Nanobody substitutions against a bacterial SET domain-containing protein

The starting design is a nanobody modelled against a bacterial SET domain-containing protein, with CDR3 making most of the contact. Every structure and binding outcome here is computed rather than measured.

Target sequence: MLEVKQSTEKGRGVFTLKSFKKGEIIEKAPVIIIPKSELRAIMTTVLVDYFFQWGREGAIALGYGSLYNHSYKPNAVFILNREDNCILFRALRDIAPGEEVTINYKGKPDRKLPVPFKVVE

Starting nanobody: QVQLVESGGGMVQPGGSLRLSCAASGFTIRNYWMSWVRRAPGKGPEWVSYIDDEDGITLYADSVKGRFTISRDNAKNTLYLQMNSLKPEDTALYYCARNARITLIIAYWGQGTQVTVSS

Numbering is sequential along each chain, not an antibody scheme. In CDR3, Arg101 hydrogen-bonds to the target backbone, Arg98 pairs with target Asp49, and Ile102, Ile105 and Ile106 rest on largely aromatic target surfaces. From CDR1 and CDR2, Trp33 and Asp53 meet the target loop residues Tyr72 and Lys106. Each mutant is made from the working design, the best so far, and compared with it.

1. The Leu104Gly mutant keeps about the predicted binding strength of the working design. In CDR3, leucine lies against target Lys106, whereas glycine only grazes Phe117. Binder Trp33 loses its hydrogen bond to target Tyr72 while binder Asp52 gains one, so rearrangement may offset the missing side chain. Leucine stays.

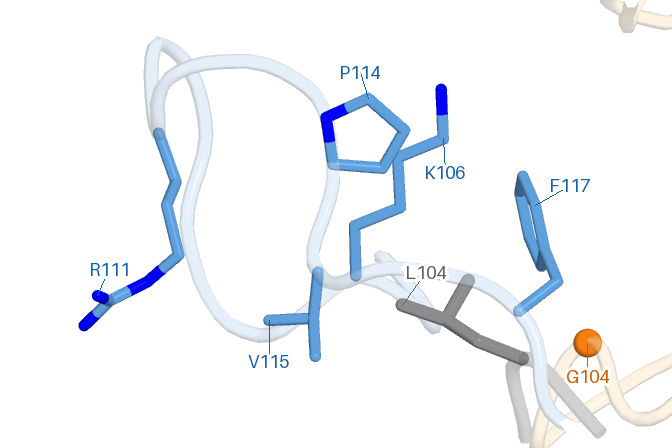
Leu104Gly, with the old side chain gray, the new residue orange and target residues, including Lys106 and Phe117, blue. The close-ups each come from a single predicted structure, whose polar contacts are dashed; the text goes by what most predictions agree on, which may be fewer bonds.

2. Binding is evaluated for Arg101Val, which is predicted to hurt it severely. Arginine hydrogen-bonds to the backbone of target Asp49, Ser66 and Tyr68, and also to target Tyr105. Short, nonpolar valine cannot supply these side-chain bonds, which probably explains why the mutant has no reliable placement. It is dropped.

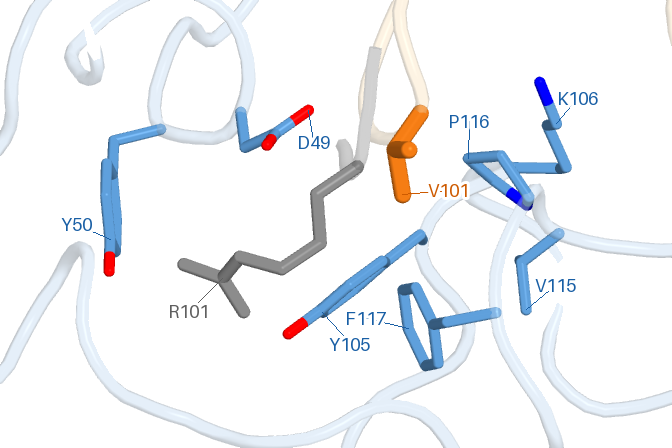
Arg101Val with target Asp49, Tyr50 and Tyr105.

3. Introducing Ile106Glu into CDR3 sharply lowers predicted affinity. Isoleucine sits against target Phe117, and with glutamate the binding mode becomes uncertain. A likely reason is the cost of pulling a carboxylate out of water and setting it beside an aromatic ring. Isoleucine is retained.

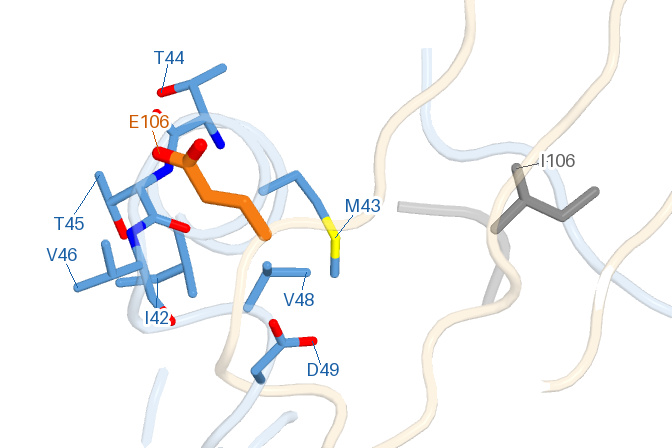
Ile106Glu laid onto the earlier design's pose, with target Met43, Val48 and Asp49.

4. The outcome of Glu54Val with Arg101Trp is a large predicted loss of binding. Beforehand, CDR2 Glu54 leans on target Tyr72 and binder Arg101 bonds to the target backbone; afterwards, no dependable complex forms. Tryptophan cannot reproduce arginine's spread of hydrogen bonds, although the two substitutions' effects are not separated. Neither is kept.

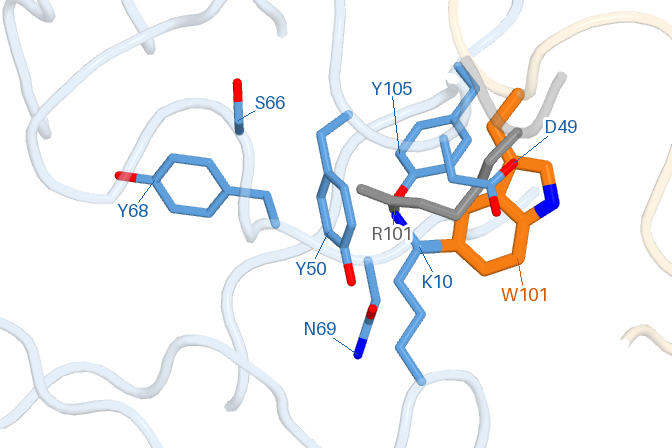
Arg101Trp with target Asp49, Ser66, Tyr68 and Tyr105.

5. The modelled interaction of the Tyr108Leu mutant is about as strong as that of the working design. At the end of CDR3, tyrosine covers Val48 in a target helix, while leucine makes no lasting contact. That packing may be dispensable, or balanced by new contacts such as binder Ile102 against target Phe51. Tyrosine stays.

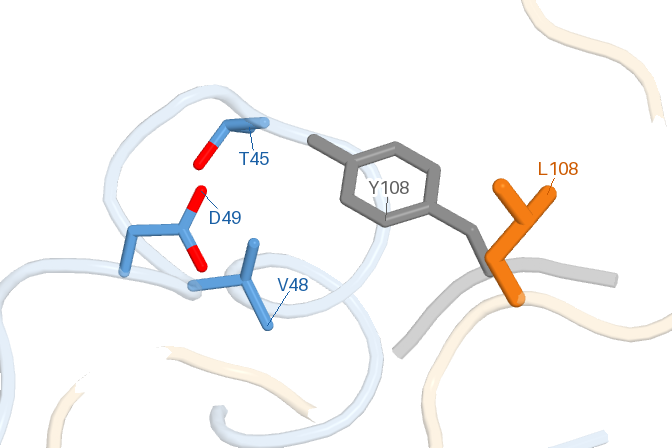
Tyr108Leu with target Thr45, Val48 and Asp49.

6. Evaluation of Ile102Arg shows that it hurts predicted binding. This CDR3 isoleucine nestles among target Tyr50, Phe52 and Tyr105. The arginine mutant cannot be placed with confidence, suggesting that the aromatic cluster suits a compact hydrocarbon better than a long, charged chain. It is set aside.

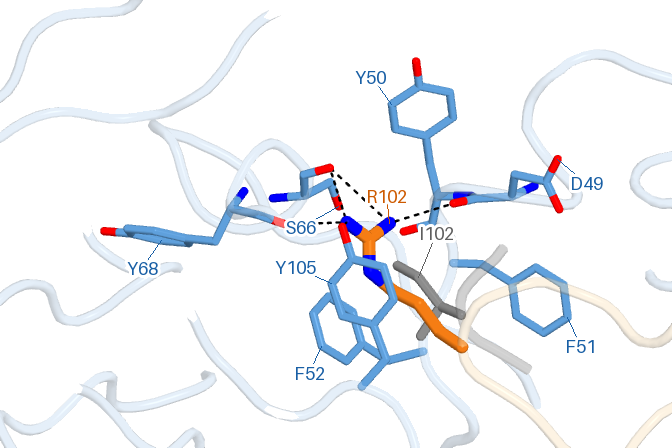
Ile102Arg with target Tyr50, Phe52 and Tyr105.

7. Introducing Ile105Glu lowers the binder's expected affinity. The CDR3 isoleucine contacts target Met43 and Phe51, neither of which has a side chain able to balance a negative charge. That mismatch may be why the mutant finds no clear orientation. The working design is unchanged.

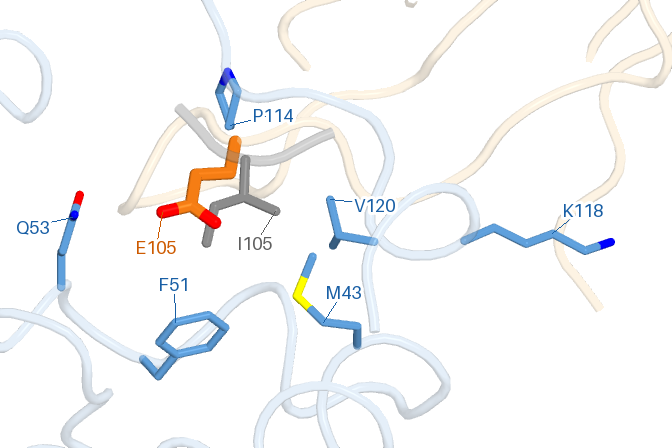
Ile105Glu with target Met43, Phe51 and Lys118.

8. The outcome of Glu54Asp is no real change in computed binding. The shorter CDR2 acid still lies against target Tyr72, so glutamate's extra reach seems unnecessary. Binder Asn31 gains contact with target Lys10, while binder Asp53 loses its salt bridge to target Lys106. Glutamate remains.

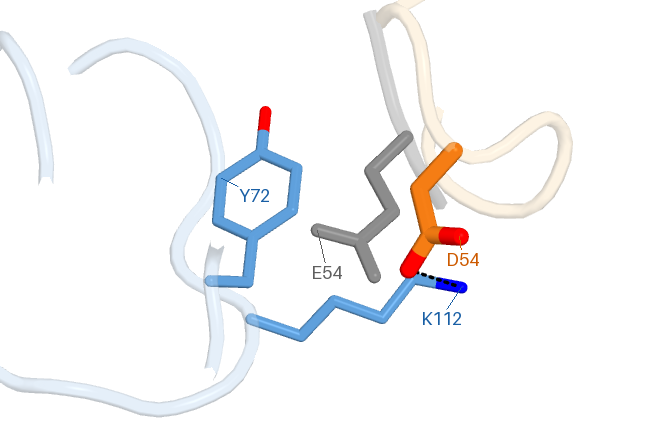
Glu54Asp with target Tyr72 and Lys112.

9. The mutant carrying Asn31Asp and Arg101His loses much of the working design's predicted strength. Its placement is unresolved. CDR1 Asn31 only brushes target Glu9 and Lys10, so histidine's inability to span arginine's backbone bonds is the likelier cause, though the added acid could contribute. Both are discarded.

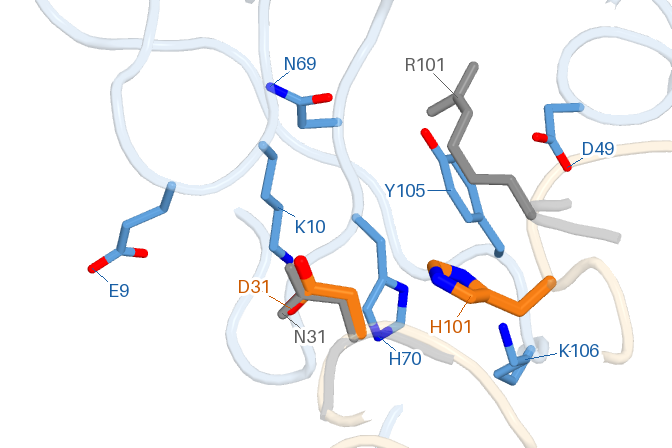
Arg101His and Asn31Asp laid onto the earlier design's pose, with target Glu9, Lys10 and Asp49.

10. Binding is evaluated for Tyr32Phe, which is predicted to help. Removing the hydroxyl from this CDR1 ring exchanges a glancing contact with target Asp49 for one with Lys106, and binder Ile102 gains packing against target Phe51. The benefit may be indirect, since the ring itself hardly engages the target. Phe32 enters the working design.

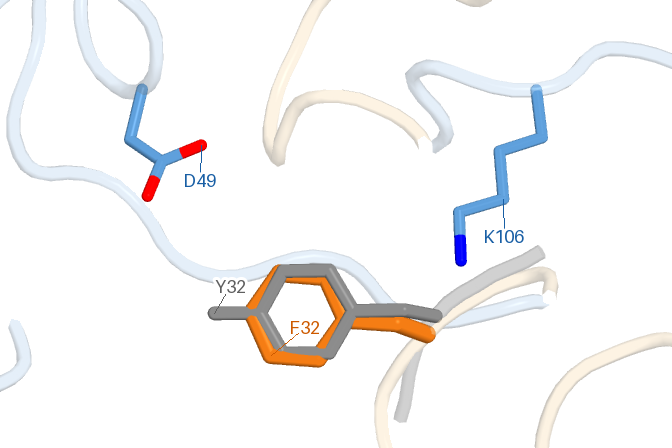
Tyr32Phe with target Asp49 and Lys106.

11. Introducing Trp33Glu and Leu104Phe together greatly lowers predicted affinity. In the working design, Trp33 hydrogen-bonds to target Tyr72 and lies along Lys106, while binder Leu104 touches target Lys106 and Pro114. The mutant yields no trustworthy arrangement. The lost indole, new charge or bulkier CDR3 residue could each matter, and neither substitution is kept.

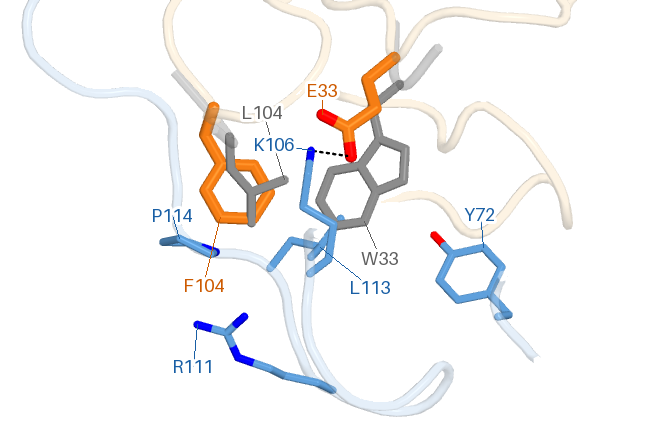
Trp33Glu and Leu104Phe with target Tyr72, Lys106 and Pro114.

12. The outcome of Ile105Leu with Tyr108Phe is a large loss of modelled binding. Binder residue 105 leaves target Met43 and Phe51 for Val120, whereas Phe108 preserves the contact with target Val48. This suggests that isoleucine's branching matters, although the pair does not isolate it. Neither is carried forward.

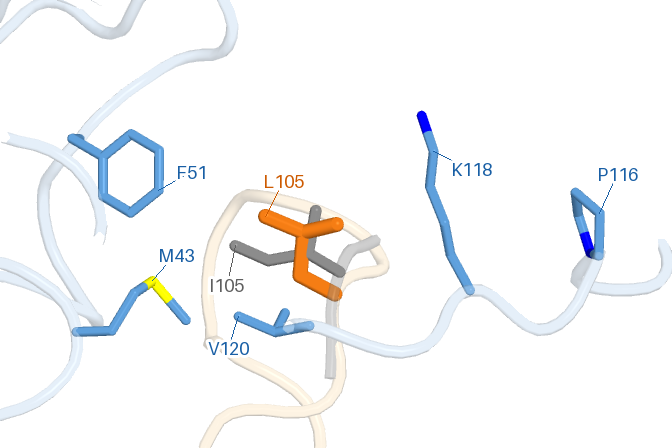
Ile105Leu with target Met43, Phe51 and Val120.

13. The Ile57Thr mutant makes a weaker predicted interaction than the working design. Neither isoleucine nor the more polar threonine holds a steady target contact from this CDR2 position, so the contacts do not explain the loss. This mutant is not adopted.

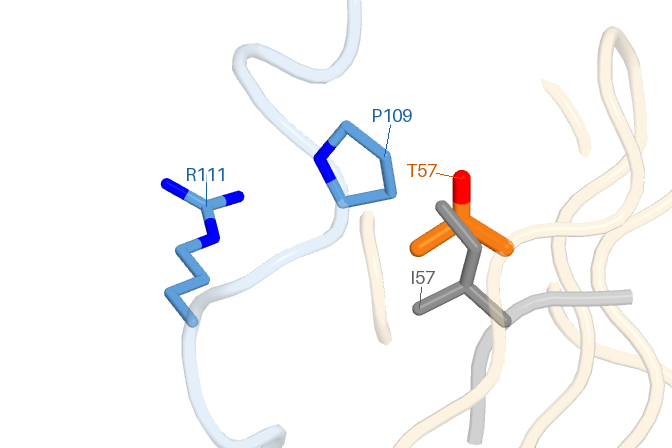
Ile57Thr with target Pro109 and Arg111.

14. Evaluated together, Trp33Asp and Ile57Thr help predicted binding. Asp33 forms a salt bridge with target Lys106 in place of tryptophan's packing, and binder Asp52 hydrogen-bonds to target Tyr72 as binder residues 33 and 53 cease to. Thr57 only skims target Pro109. Because Ile57Thr alone is unfavorable, the gain appears to come from Asp33, plausibly through charge pairing. Both substitutions join the working design.

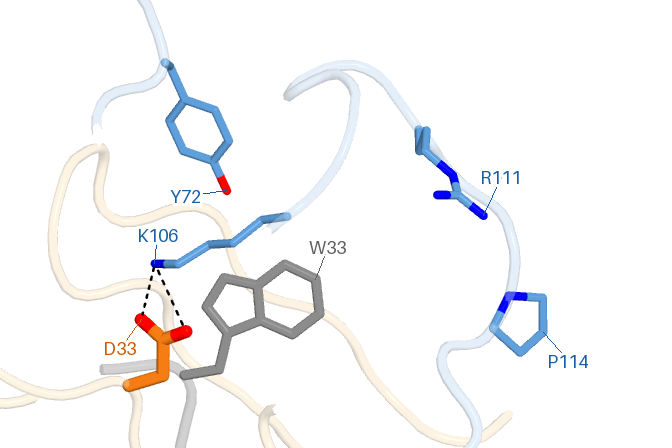
Trp33Asp with target Tyr72 and Lys106.

15. Introducing Ile102Val lowers computed affinity. Valine touches the same target residues, Tyr50, Phe52 and Tyr105, so no lost partner accounts for the result. Being a carbon smaller, it may fill the space between the rings less completely. Isoleucine stays.

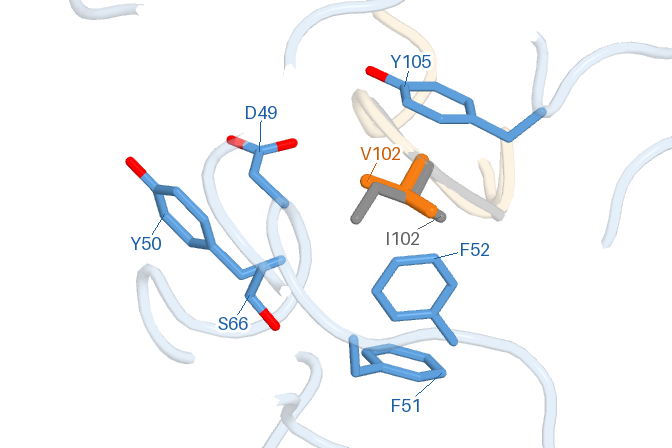
Ile102Val with target Tyr50, Phe52 and Tyr105.

16. The outcome of Asp55Gly is essentially unchanged predicted binding. This CDR2 position gives up its contact with target Tyr72, and binder Asp52 loses its salt bridge to target Lys106. New polar contacts, including those from binder Arg30 and Asn31 to target Glu9, may compensate. Aspartate is retained.

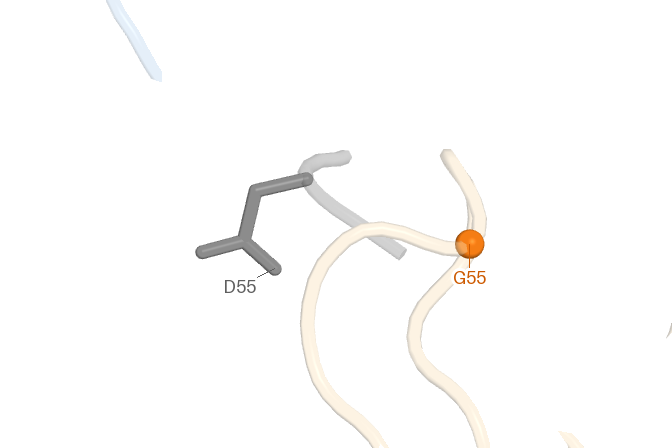
Asp55Gly, with the old binder laid onto the new pose.

17. The Ile29Phe mutant gains predicted strength over the working design. Neither side chain makes a persistent target contact, but binder Asn31 now meets target Lys10 and binder Leu104 meets target Pro114. The larger ring may settle CDR1 from within and so position its neighbors. Phe29 is carried forward.

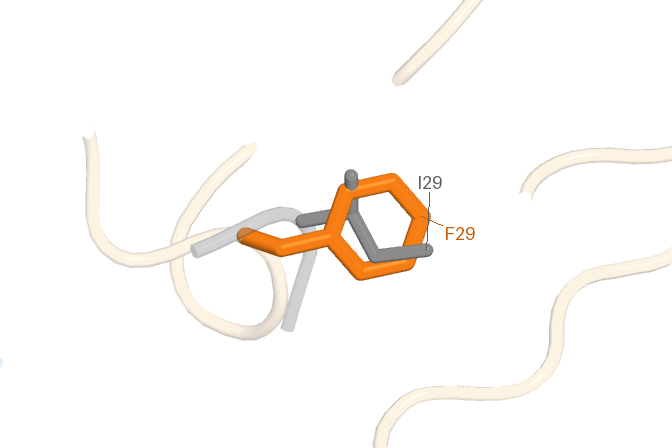
Ile29Phe in close-up, with no target residue near enough to be drawn.

18. Binding is evaluated for Asn31Asp with Arg101Tyr, which together are predicted to hurt it badly. Binder Asn31 rests on target Lys10, and binder Arg101 bonds to the backbone of target Asp49, Ser66 and Tyr68. The mutant has no convincing binding mode. A rigid phenol probably cannot replace arginine's bonds, though Asp31 may share responsibility. Neither is kept.

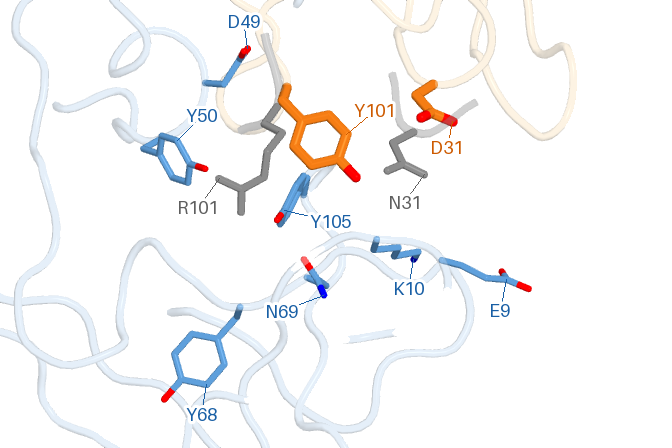
Arg101Tyr and Asn31Asp with target Lys10, Asp49 and Tyr68.

The best design overall carries Ile29Phe, Tyr32Phe, Trp33Asp and Ile57Thr. It is predicted to bind far better than the start, with a confidently modelled interface.

Final nanobody: QVQLVESGGGMVQPGGSLRLSCAASGFTFRNFDMSWVRRAPGKGPEWVSYIDDEDGTTLYADSVKGRFTISRDNAKNTLYLQMNSLKPEDTALYYCARNARITLIIAYWGQGTQVTVSS

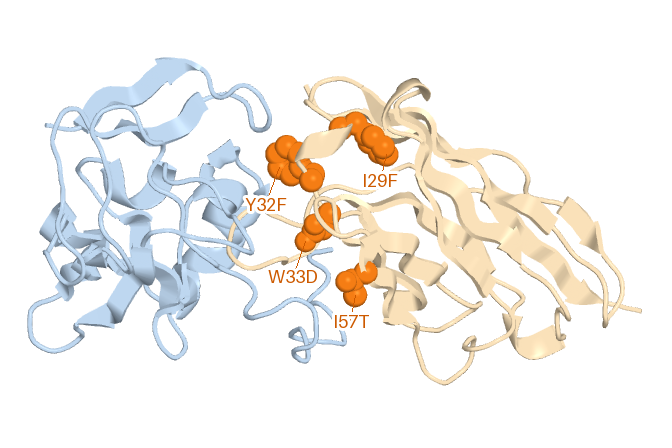
The whole final complex, with the target pale blue, the binder pale orange and side chains that differ from the start as orange spheres.

For this target, the predictions favor a CDR3 with arginine at 101 to hydrogen-bond to the target backbone. They also favor isoleucines at 102, among target Tyr50, Phe52 and Tyr105; at 105, against target Met43 and Phe51; and at 106, against target Phe117. Framework residues, including Trp47 and Trp109, extend the modelled interface along the target's C-terminal stretch, though their importance is untested.

Around target Lys106 and Tyr72, the predictions favor an acidic binder patch that includes Asp33, with phenylalanines at 29 and 32 probably helping indirectly. Binder Asp54, Gly55, Gly104 and Leu108 are each tolerated without benefit. The changes to avoid, on these predictions, are replacing Arg101, putting charge on the CDR3 isoleucine positions and shortening Ile102. Even leucine at 105 deserves caution.